Interface edits in a nanobody designed against a YbaB/EbfC family protein

The starting design is a 124-residue nanobody that sits against a helical face of its target, a YbaB/EbfC family DNA-binding protein from Pseudonocardiaceae. All structures and binding outcomes here are computed predictions, not measurements.

Target sequence: MAHYRDQRASALDYQRRLGEVAATATSPRRVVSVTVGGQGQVTDVSFPTGAYKRMAPAELASAILSTIAEARDKALDEAADLLAPMLPPGLDARQVMRGQADIGAVLPPEPPVVGLTEEEL

Starting nanobody: QVQLVESGGGLVQAGGSLRLSCAASRRDSNILKMAWFRQAPGKEREFVAKIYLSDDDTTYGDSVKGRFTISRDKGKNTVYLQMDSLKPEDTAVYYCAAKEILLIGLGVGFYIYWGQGTQVTVSS

Co-folded model of the target and the binder:
Amino acid sequence: MAHYRDQRASALDYQRRLGEVAATATSPRRVVSVTVGGQGQVTDVSFPTGAYKRMAPAELASAILSTIAEARDKALDEAADLLAPMLPPGLDARQVMRGQADIGAVLPPEPPVVGLTEEEL
Amino acid sequence: QVQLVESGGGLVQAGGSLRLSCAASRRDSNILKMAWFRQAPGKEREFVAKIYLSDDDTTYGDSVKGRFTISRDKGKNTVYLQMDSLKPEDTAVYYCAAKEILLIGLGVGFYIYWGQGTQVTVSS
């Protein structure tokens, strides 16, 4: 019983820390900044420098999408680092967070053949 | 398609320093992050360091914190790993990796590229 309660307390602490994850990415030249939570949700988008005013809409949209992707990658890495100590050996925390534990590692053991699509991290 | 070329490996005495380089063949801005991994004989591949190219945000593996520094050249997709206070347990093949972002319509795709590795040997 003591070991079960210790494990449960650790799991509850992990869930609390996961809820506190917030990762921020900022685009080149600080055009846009995006914050993402531990479950991949975008929680903030800001434009720190006003540079967006001189950009074509398609150019700005590309910058925003790339910055969201970066922020989500950082948040996933942070969440995975919190989860990893609780996983059995051989399970990749990043794949568990994405629901893809049986598809392989974020960075496979040998270099992949480059293609049009890659495995998610 | 991106090709990664590592250089700078070699033999060094314990306590010494070495600087690794990794150059990406294309210079466009689609590379999200670049990283170093290492693999010693009989061991699993280990994360060493990574850097996000848009804002230079860095992360280090616990075994190398305070001794290794990842950096990059502005305007180039070239990263460096400065390795100081080297120990025999740092002996490994060091691999460069890059994650490229691809915007596909309204979706996001990724490609992961690996270099062929460079040997680092730290003697006692």
């Amino acid at each position: 019983m003591a070991h079960y309660r210790d494990q449960r307390a650790s799991a509850l602490d992990y869930q609390r820390r996961l809820g506190e994850v917030a990762a921020t990415a900022t685009s080149p030249r600080r055009v846009v900044s995006v914050t993402v939570g531990g479950q991949g949700q975008v929680t903030d988008v800001s434009f720190p420098t006003g540079a967006y005013k001189r950009m074509a809409p398609a150019e700005l949209a590309s910058a925003i999408l790339s910055t969201i992707a970066e922020a989500r990658d950082k948040a996933l890495d942070e969440a995975a680092d919190l989860l990893a100590p609780m996983l059995p050996p051989g399970l990749d925390a990043r794949q568990v967070m994405r629901g893809q534990a049986d598809i392989g590692a974020v960075l496979p053991p040998e270099p992949p053949v480059v293609g049009l699509t890659e495995e998610e991290l | 398609q991106v090709q990664l070329v590592e250089s700078g490996g070699g033999l060094v005495q314990a306590g010494g320093s070495l600087r690794l380089s990794c150059a990406a063949s294309r210079r466009d801005s689609n590379i999200l992050k670049m990283a170093w991994f290492r693999q010693a004989p009989g061991k699993e591949r280990e994360f060493v360091a990574k850097i996000y190219l848009s804002d230079d945000d860095t992360t280090y593996g616990d075994s190398v914190k305070g001794r290794f520094t990842i950096s990059r050249d502005k305007g180039k997709n070239t990263v460096y790993l400065q390795m100081d206070s080297l120990k025999p347990e740092d002996t490994a093949v060091y691999y460069c990796a890059a994650k490229e972002i691809l915007l596909i319509g309204l979706g996001v795709g990724f490609y992961i590229y690996w270099g062929q590795g460079t040997q680092v040997t730290v003697s006692s």

Residues are numbered sequentially along each chain, not by an antibody scheme. The interface centres on target E70, D73, K74 and D77. Binder L32 in CDR1 and Y52 in CDR2 rest on this charged patch. Around them, binder K33, K50 and K99 form salt bridges with the target's two aspartates, while binder D55 and D57 pair with target K74. CDR3 reaches target S62, A69 and the terminal L121. Each trial modifies the template, meaning the best design so far.

Trial 1 makes Y52→H + I112→N, and the modelled interface deteriorates. Binder Y52 lies across target E70, D73 and K74 and hydrogen-bonds to D73 and D77, while binder I112 touches target L121. The variant has no reliable placement. Histidine may be too short to keep those bonds, but either edit could be responsible.

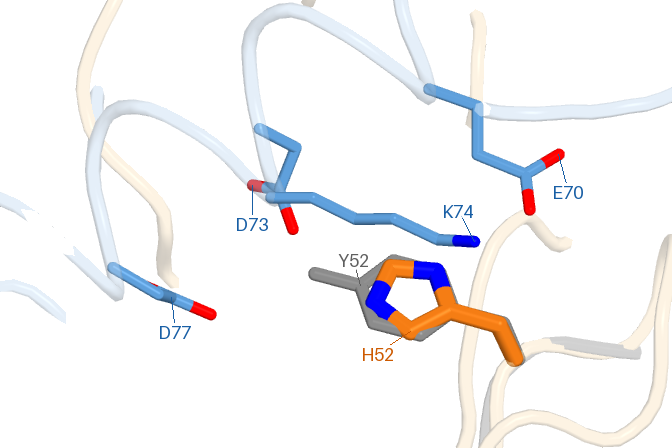
Y52→H is overlaid on the earlier pose, with the old side chain gray, the new one orange, and target E70, D73, K74 and D77 blue. These views use one predicted model apiece and draw its polar contacts as dashes; only those that persist from model to model count as bonds in the text.

In trial 2, L32→Q underperforms in silico. The leucine sits against target E70 and D73, and the glutamine variant cannot be placed with confidence. Even charged residues have nonpolar stretches of side chain, which leucine may cover better than a flexible amide does.

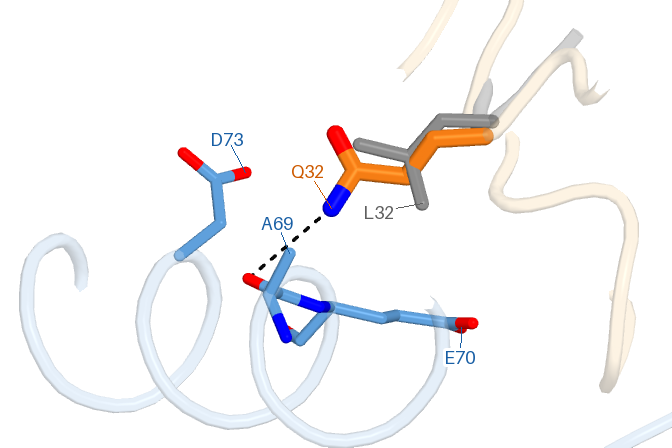
L32→Q is shown with target A69, E70 and D73.

With Y52→E + I112→R in trial 3, the modelled interaction gets weaker. The new contacts are uncertain. Glutamate would replace a ring and a hydrogen-bond donor with negative charge beside target E70, D73 and D77, and arginine would put charge beside target L121. Both are plausible costs.

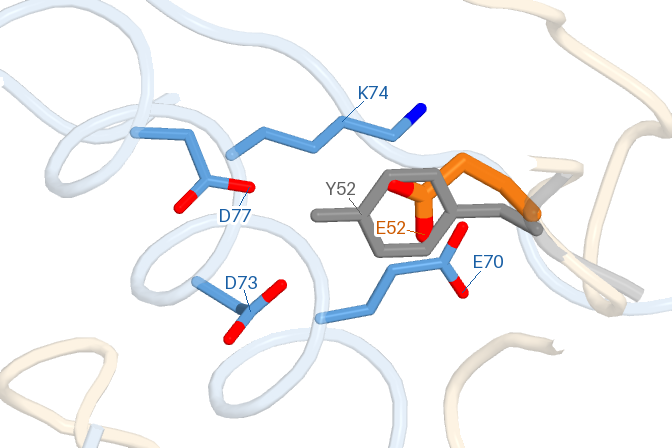
Y52→E is overlaid on the earlier pose beside target E70, D73, K74 and D77.

Trial 4 introduces S54→R + G109→E, and the modelled interface improves. Binder S54 touches target P28 and hydrogen-bonds to E70. In a shifted pose, arginine keeps the P28 contact and reaches target S66, lying against it and forming a hydrogen bond. A long, positive side chain plausibly suits this acidic neighbourhood. Binder position 109 makes no persistent contact before or after, though its contribution cannot be excluded. Both edits enter the template.

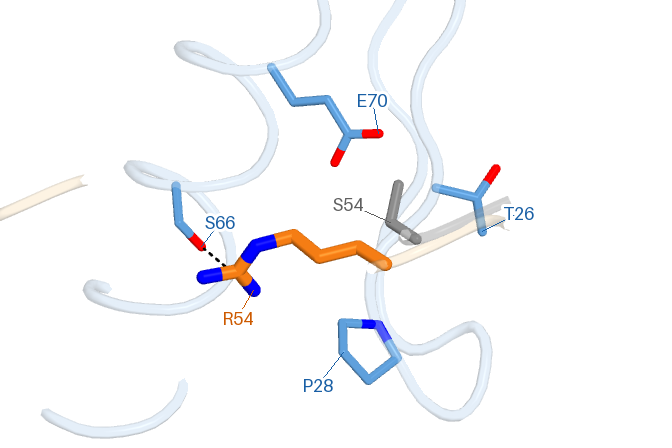
S54→R is shown with target T26, P28, S66 and E70.

L102→I, in trial 5, outperforms the template in silico and is kept. Neither side chain has a lasting contact with the target, so the contacts do not explain the gain.

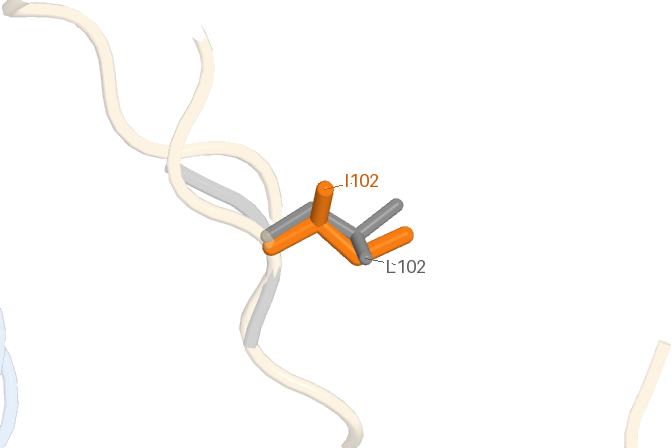
L102→I is shown with no target residue near enough to draw.

Trial 6 combines R54→S + I101→L and weakens the modelled interaction. In the current template, binder R54 touches target P28 and S66, hydrogen-bonds to S66 and T67, and forms a salt bridge with E70. Serine retains P28 and hydrogen-bonds to target E70 and the T26 backbone, but gives up the rest. Binder residue 101 touches target S66 either way, which makes the loss of arginine the likelier cause.

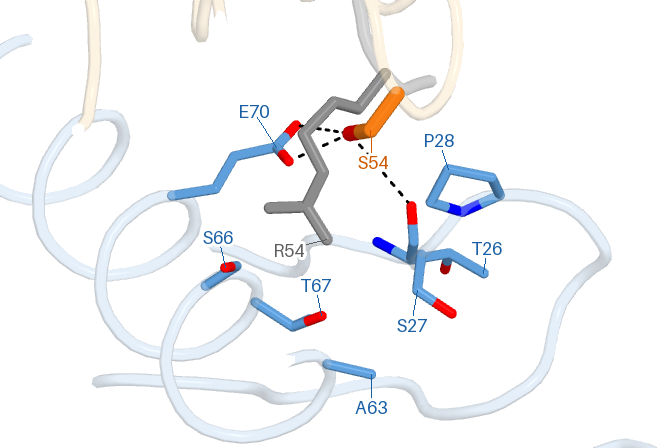
R54→S is shown with target residues including T26, P28, S66, T67 and E70.

After F110→L + I112→L in trial 7, the modelled interface deteriorates. Binder F110 only grazes target A69, and leucine loses that contact. Binder position 112 trades faint contacts with target E119, E120 and L121 for one with E118. Hydrogen bonds also disappear from binder R54 to target S66 and from binder D55 to the target T26 backbone, suggesting that CDR3 edits can disturb how CDR2 sits.

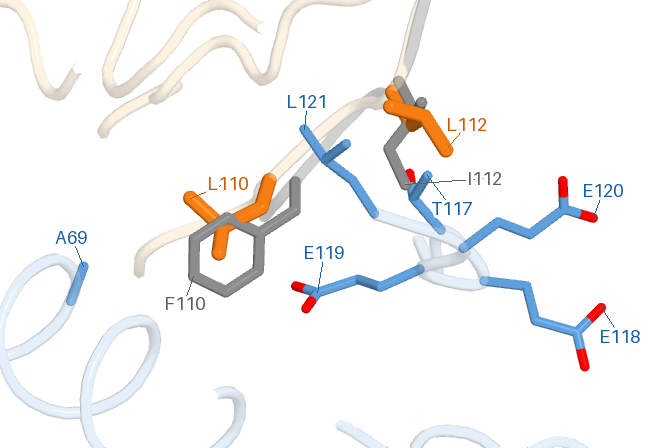
F110→L + I112→L is shown with target A69 and T117 through L121.

In trial 8, L32→P + A97→G underperforms by a wide margin in silico. Binder L32 contacts target E70 and D73, and binder A97 contacts target L121, but the variant finds no dependable pose. Proline restricts the backbone and glycine loosens it, so either could alter loop shape as well as packing.

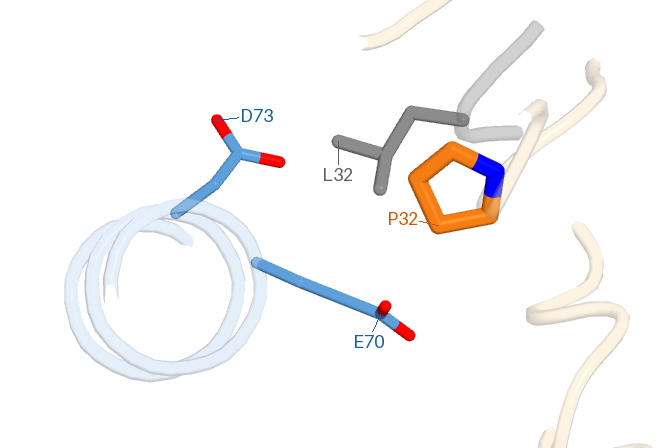
L32→P is shown with target E70 and D73.

Trial 9 pairs R54→S + L103→V, and the modelled interaction gets much weaker. The edits remove the arginine that links target P28, S66, T67 and E70, and shorten the side chain touching target S62. With the variant's placement uncertain, the loss cannot be divided between them.

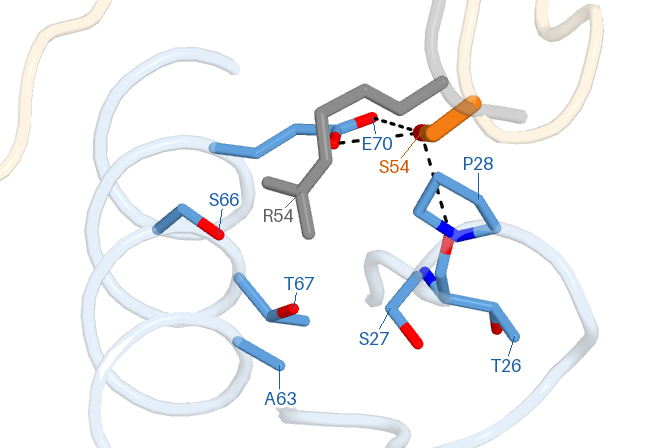
R54→S appears among target residues including P28, S66, T67 and E70.

With V108→Y + I112→V in trial 10, the modelled interaction gets stronger. Binder V108 touches target A69, whereas tyrosine covers both L65 and A69. Binder V112 settles against target L121, which isoleucine only brushes. Better nonpolar packing at either site could explain the gain, and both edits are carried forward.

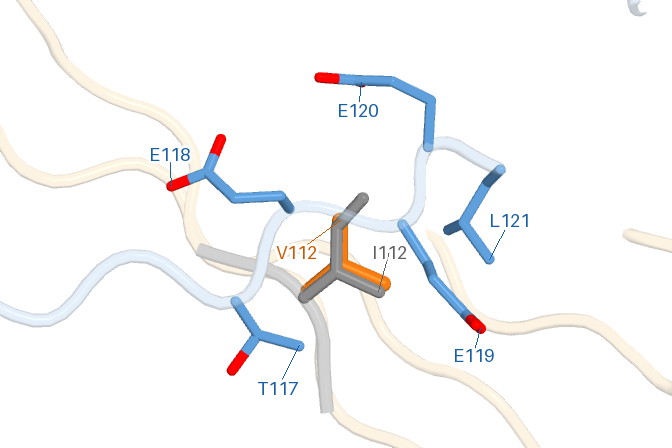
I112→V is shown with target T117 through L121.

Trial 11 makes L103→V alone, and it underperforms in silico. Leucine spans target S62 and L65, while valine contacts L65 and S66. Since both are nonpolar, reach or shape probably accounts for the preference.

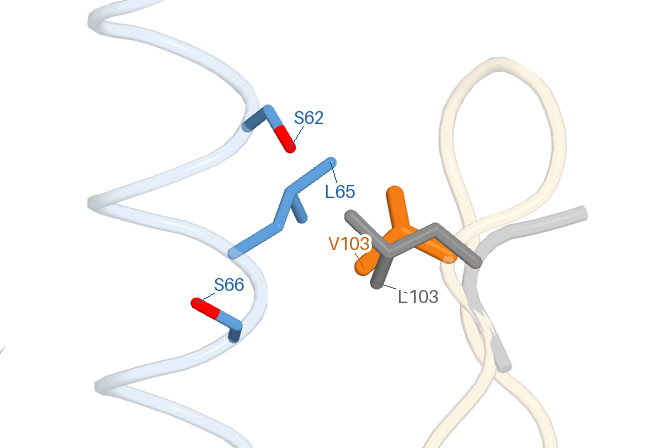
L103→V is shown with target S62, L65 and S66.

Under Y52→F + R54→H in trial 12, the modelled interface deteriorates sharply. No trustworthy pose emerges. Phenylalanine lacks the hydroxyl that bonds to target D73, and histidine, shorter than arginine and mostly neutral, is unlikely to keep both the E70 salt bridge and the bonds to target S66 and T67. Either loss, or both, may matter.

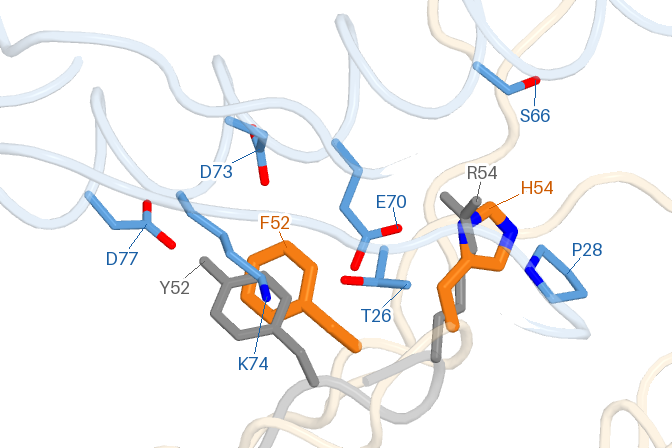
Y52→F + R54→H is shown with target residues including P28, S66, E70, D73, K74 and D77.

Trial 13 applies Y111→P + V112→L, giving a weaker modelled interaction. Binder Y111 lies against target G115 and L116, contacts that proline loses. Leucine at binder position 112 merely skims target E120, where valine meets L121. The pose moves too: binder L103 leaves target S62, and binder Y108 exchanges target A69 for S66. Poorer packing against the target's C-terminal stretch may contribute.

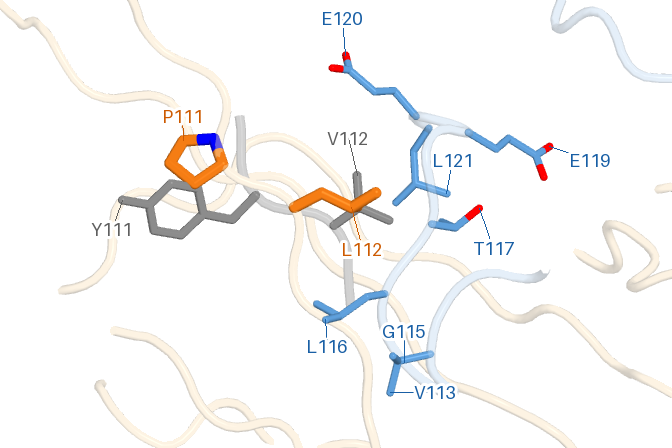
Y111→P + V112→L is shown with target residues including G115, L116, E120 and L121.

In trial 14, I104→R + F110→Y outperforms the template in silico and replaces it. Binder position 104 has no consistent target contact in either form, while the ring at 110 moves from target A69 to R94. As the pose shifts, binder K33 gains packing against target D73 but nears the like-charged R94. Binder R54 gains packing against target E70 and loses its hydrogen bonds to S66, and binder L103 leaves target S62. The benefit may come from this overall reseating, and neither edit can be credited alone.

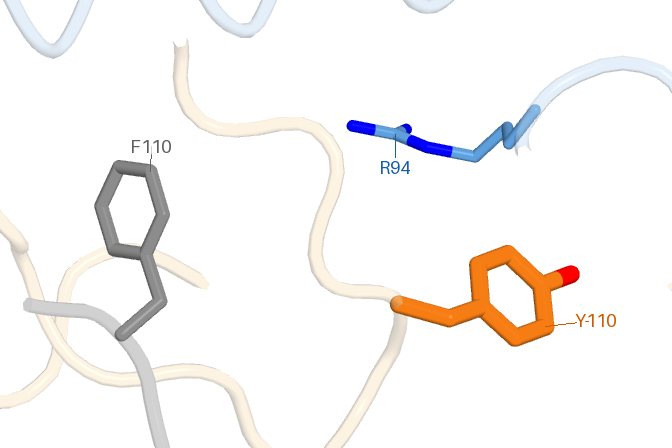
F110→Y is shown beside target R94, with the old binder overlaid on the new pose.

Trial 15 makes R54→S by itself, and the modelled interface deteriorates. Serine still touches target P28 and hydrogen-bonds to E70, but loses the E70 salt bridge and packing, the S66 contact and the T67 hydrogen bond. The pose shifts, and the backbone of binder G107 loses its hydrogen bond to target R94. This single edit isolates arginine's advantage over serine, probably a combination of reach and charge.

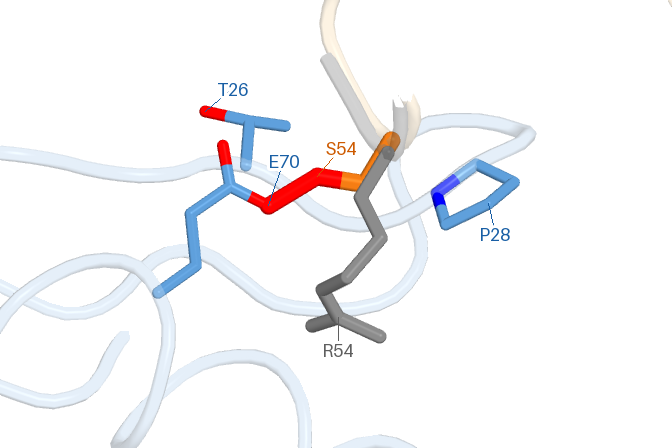
R54→S is shown with target T26, P28 and E70, with the old binder overlaid on the new pose.

The best design is the template from trial 14, carrying S54→R + L102→I + I104→R + V108→Y + G109→E + F110→Y + I112→V. It far outperforms the starting design in silico, and its interface is predicted with confidence.

Final nanobody: QVQLVESGGGLVQAGGSLRLSCAASRRDSNILKMAWFRQAPGKEREFVAKIYLRDDDTTYGDSVKGRFTISRDKGKNTVYLQMDSLKPEDTAVYYCAAKEIILRGLGYEYYVYWGQGTQVTVSS

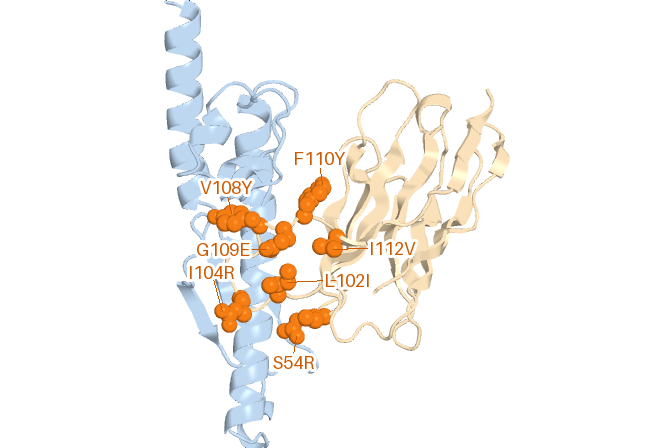
The final complex is shown with the target pale blue, the binder pale orange, and side chains that differ from the start as orange spheres.

Against this target, the predictions favor a binder that combines packing with complementary charge on the helical patch of E70, D73, K74 and D77. On the binder, this means a nonpolar leucine at 32, a tyrosine at 52 that hydrogen-bonds to the target's aspartates, and a long, positive arginine at 54 spanning target P28, T67 and E70. Binder lysines at 33, 50 and 99 and aspartates at 55 and 57 supply the surrounding salt bridges, although no trial varies them.

In CDR3, the predictions favor leucine over valine at 103, beside target L65, and isoleucine over leucine at 102, for no evident contact reason. Binder Y108, which ends up against target L76, M97 and R98, and Y110, against target R94, are supported only through paired edits, as are binder R104, E109 and V112. The clearest things to avoid are glutamine at 32, serine at 54 and valine at 103. Replacing Y52, placing proline at 32 or 111, and putting leucine, asparagine or arginine at 112 also accompany weaker predicted binding, though always alongside a second edit.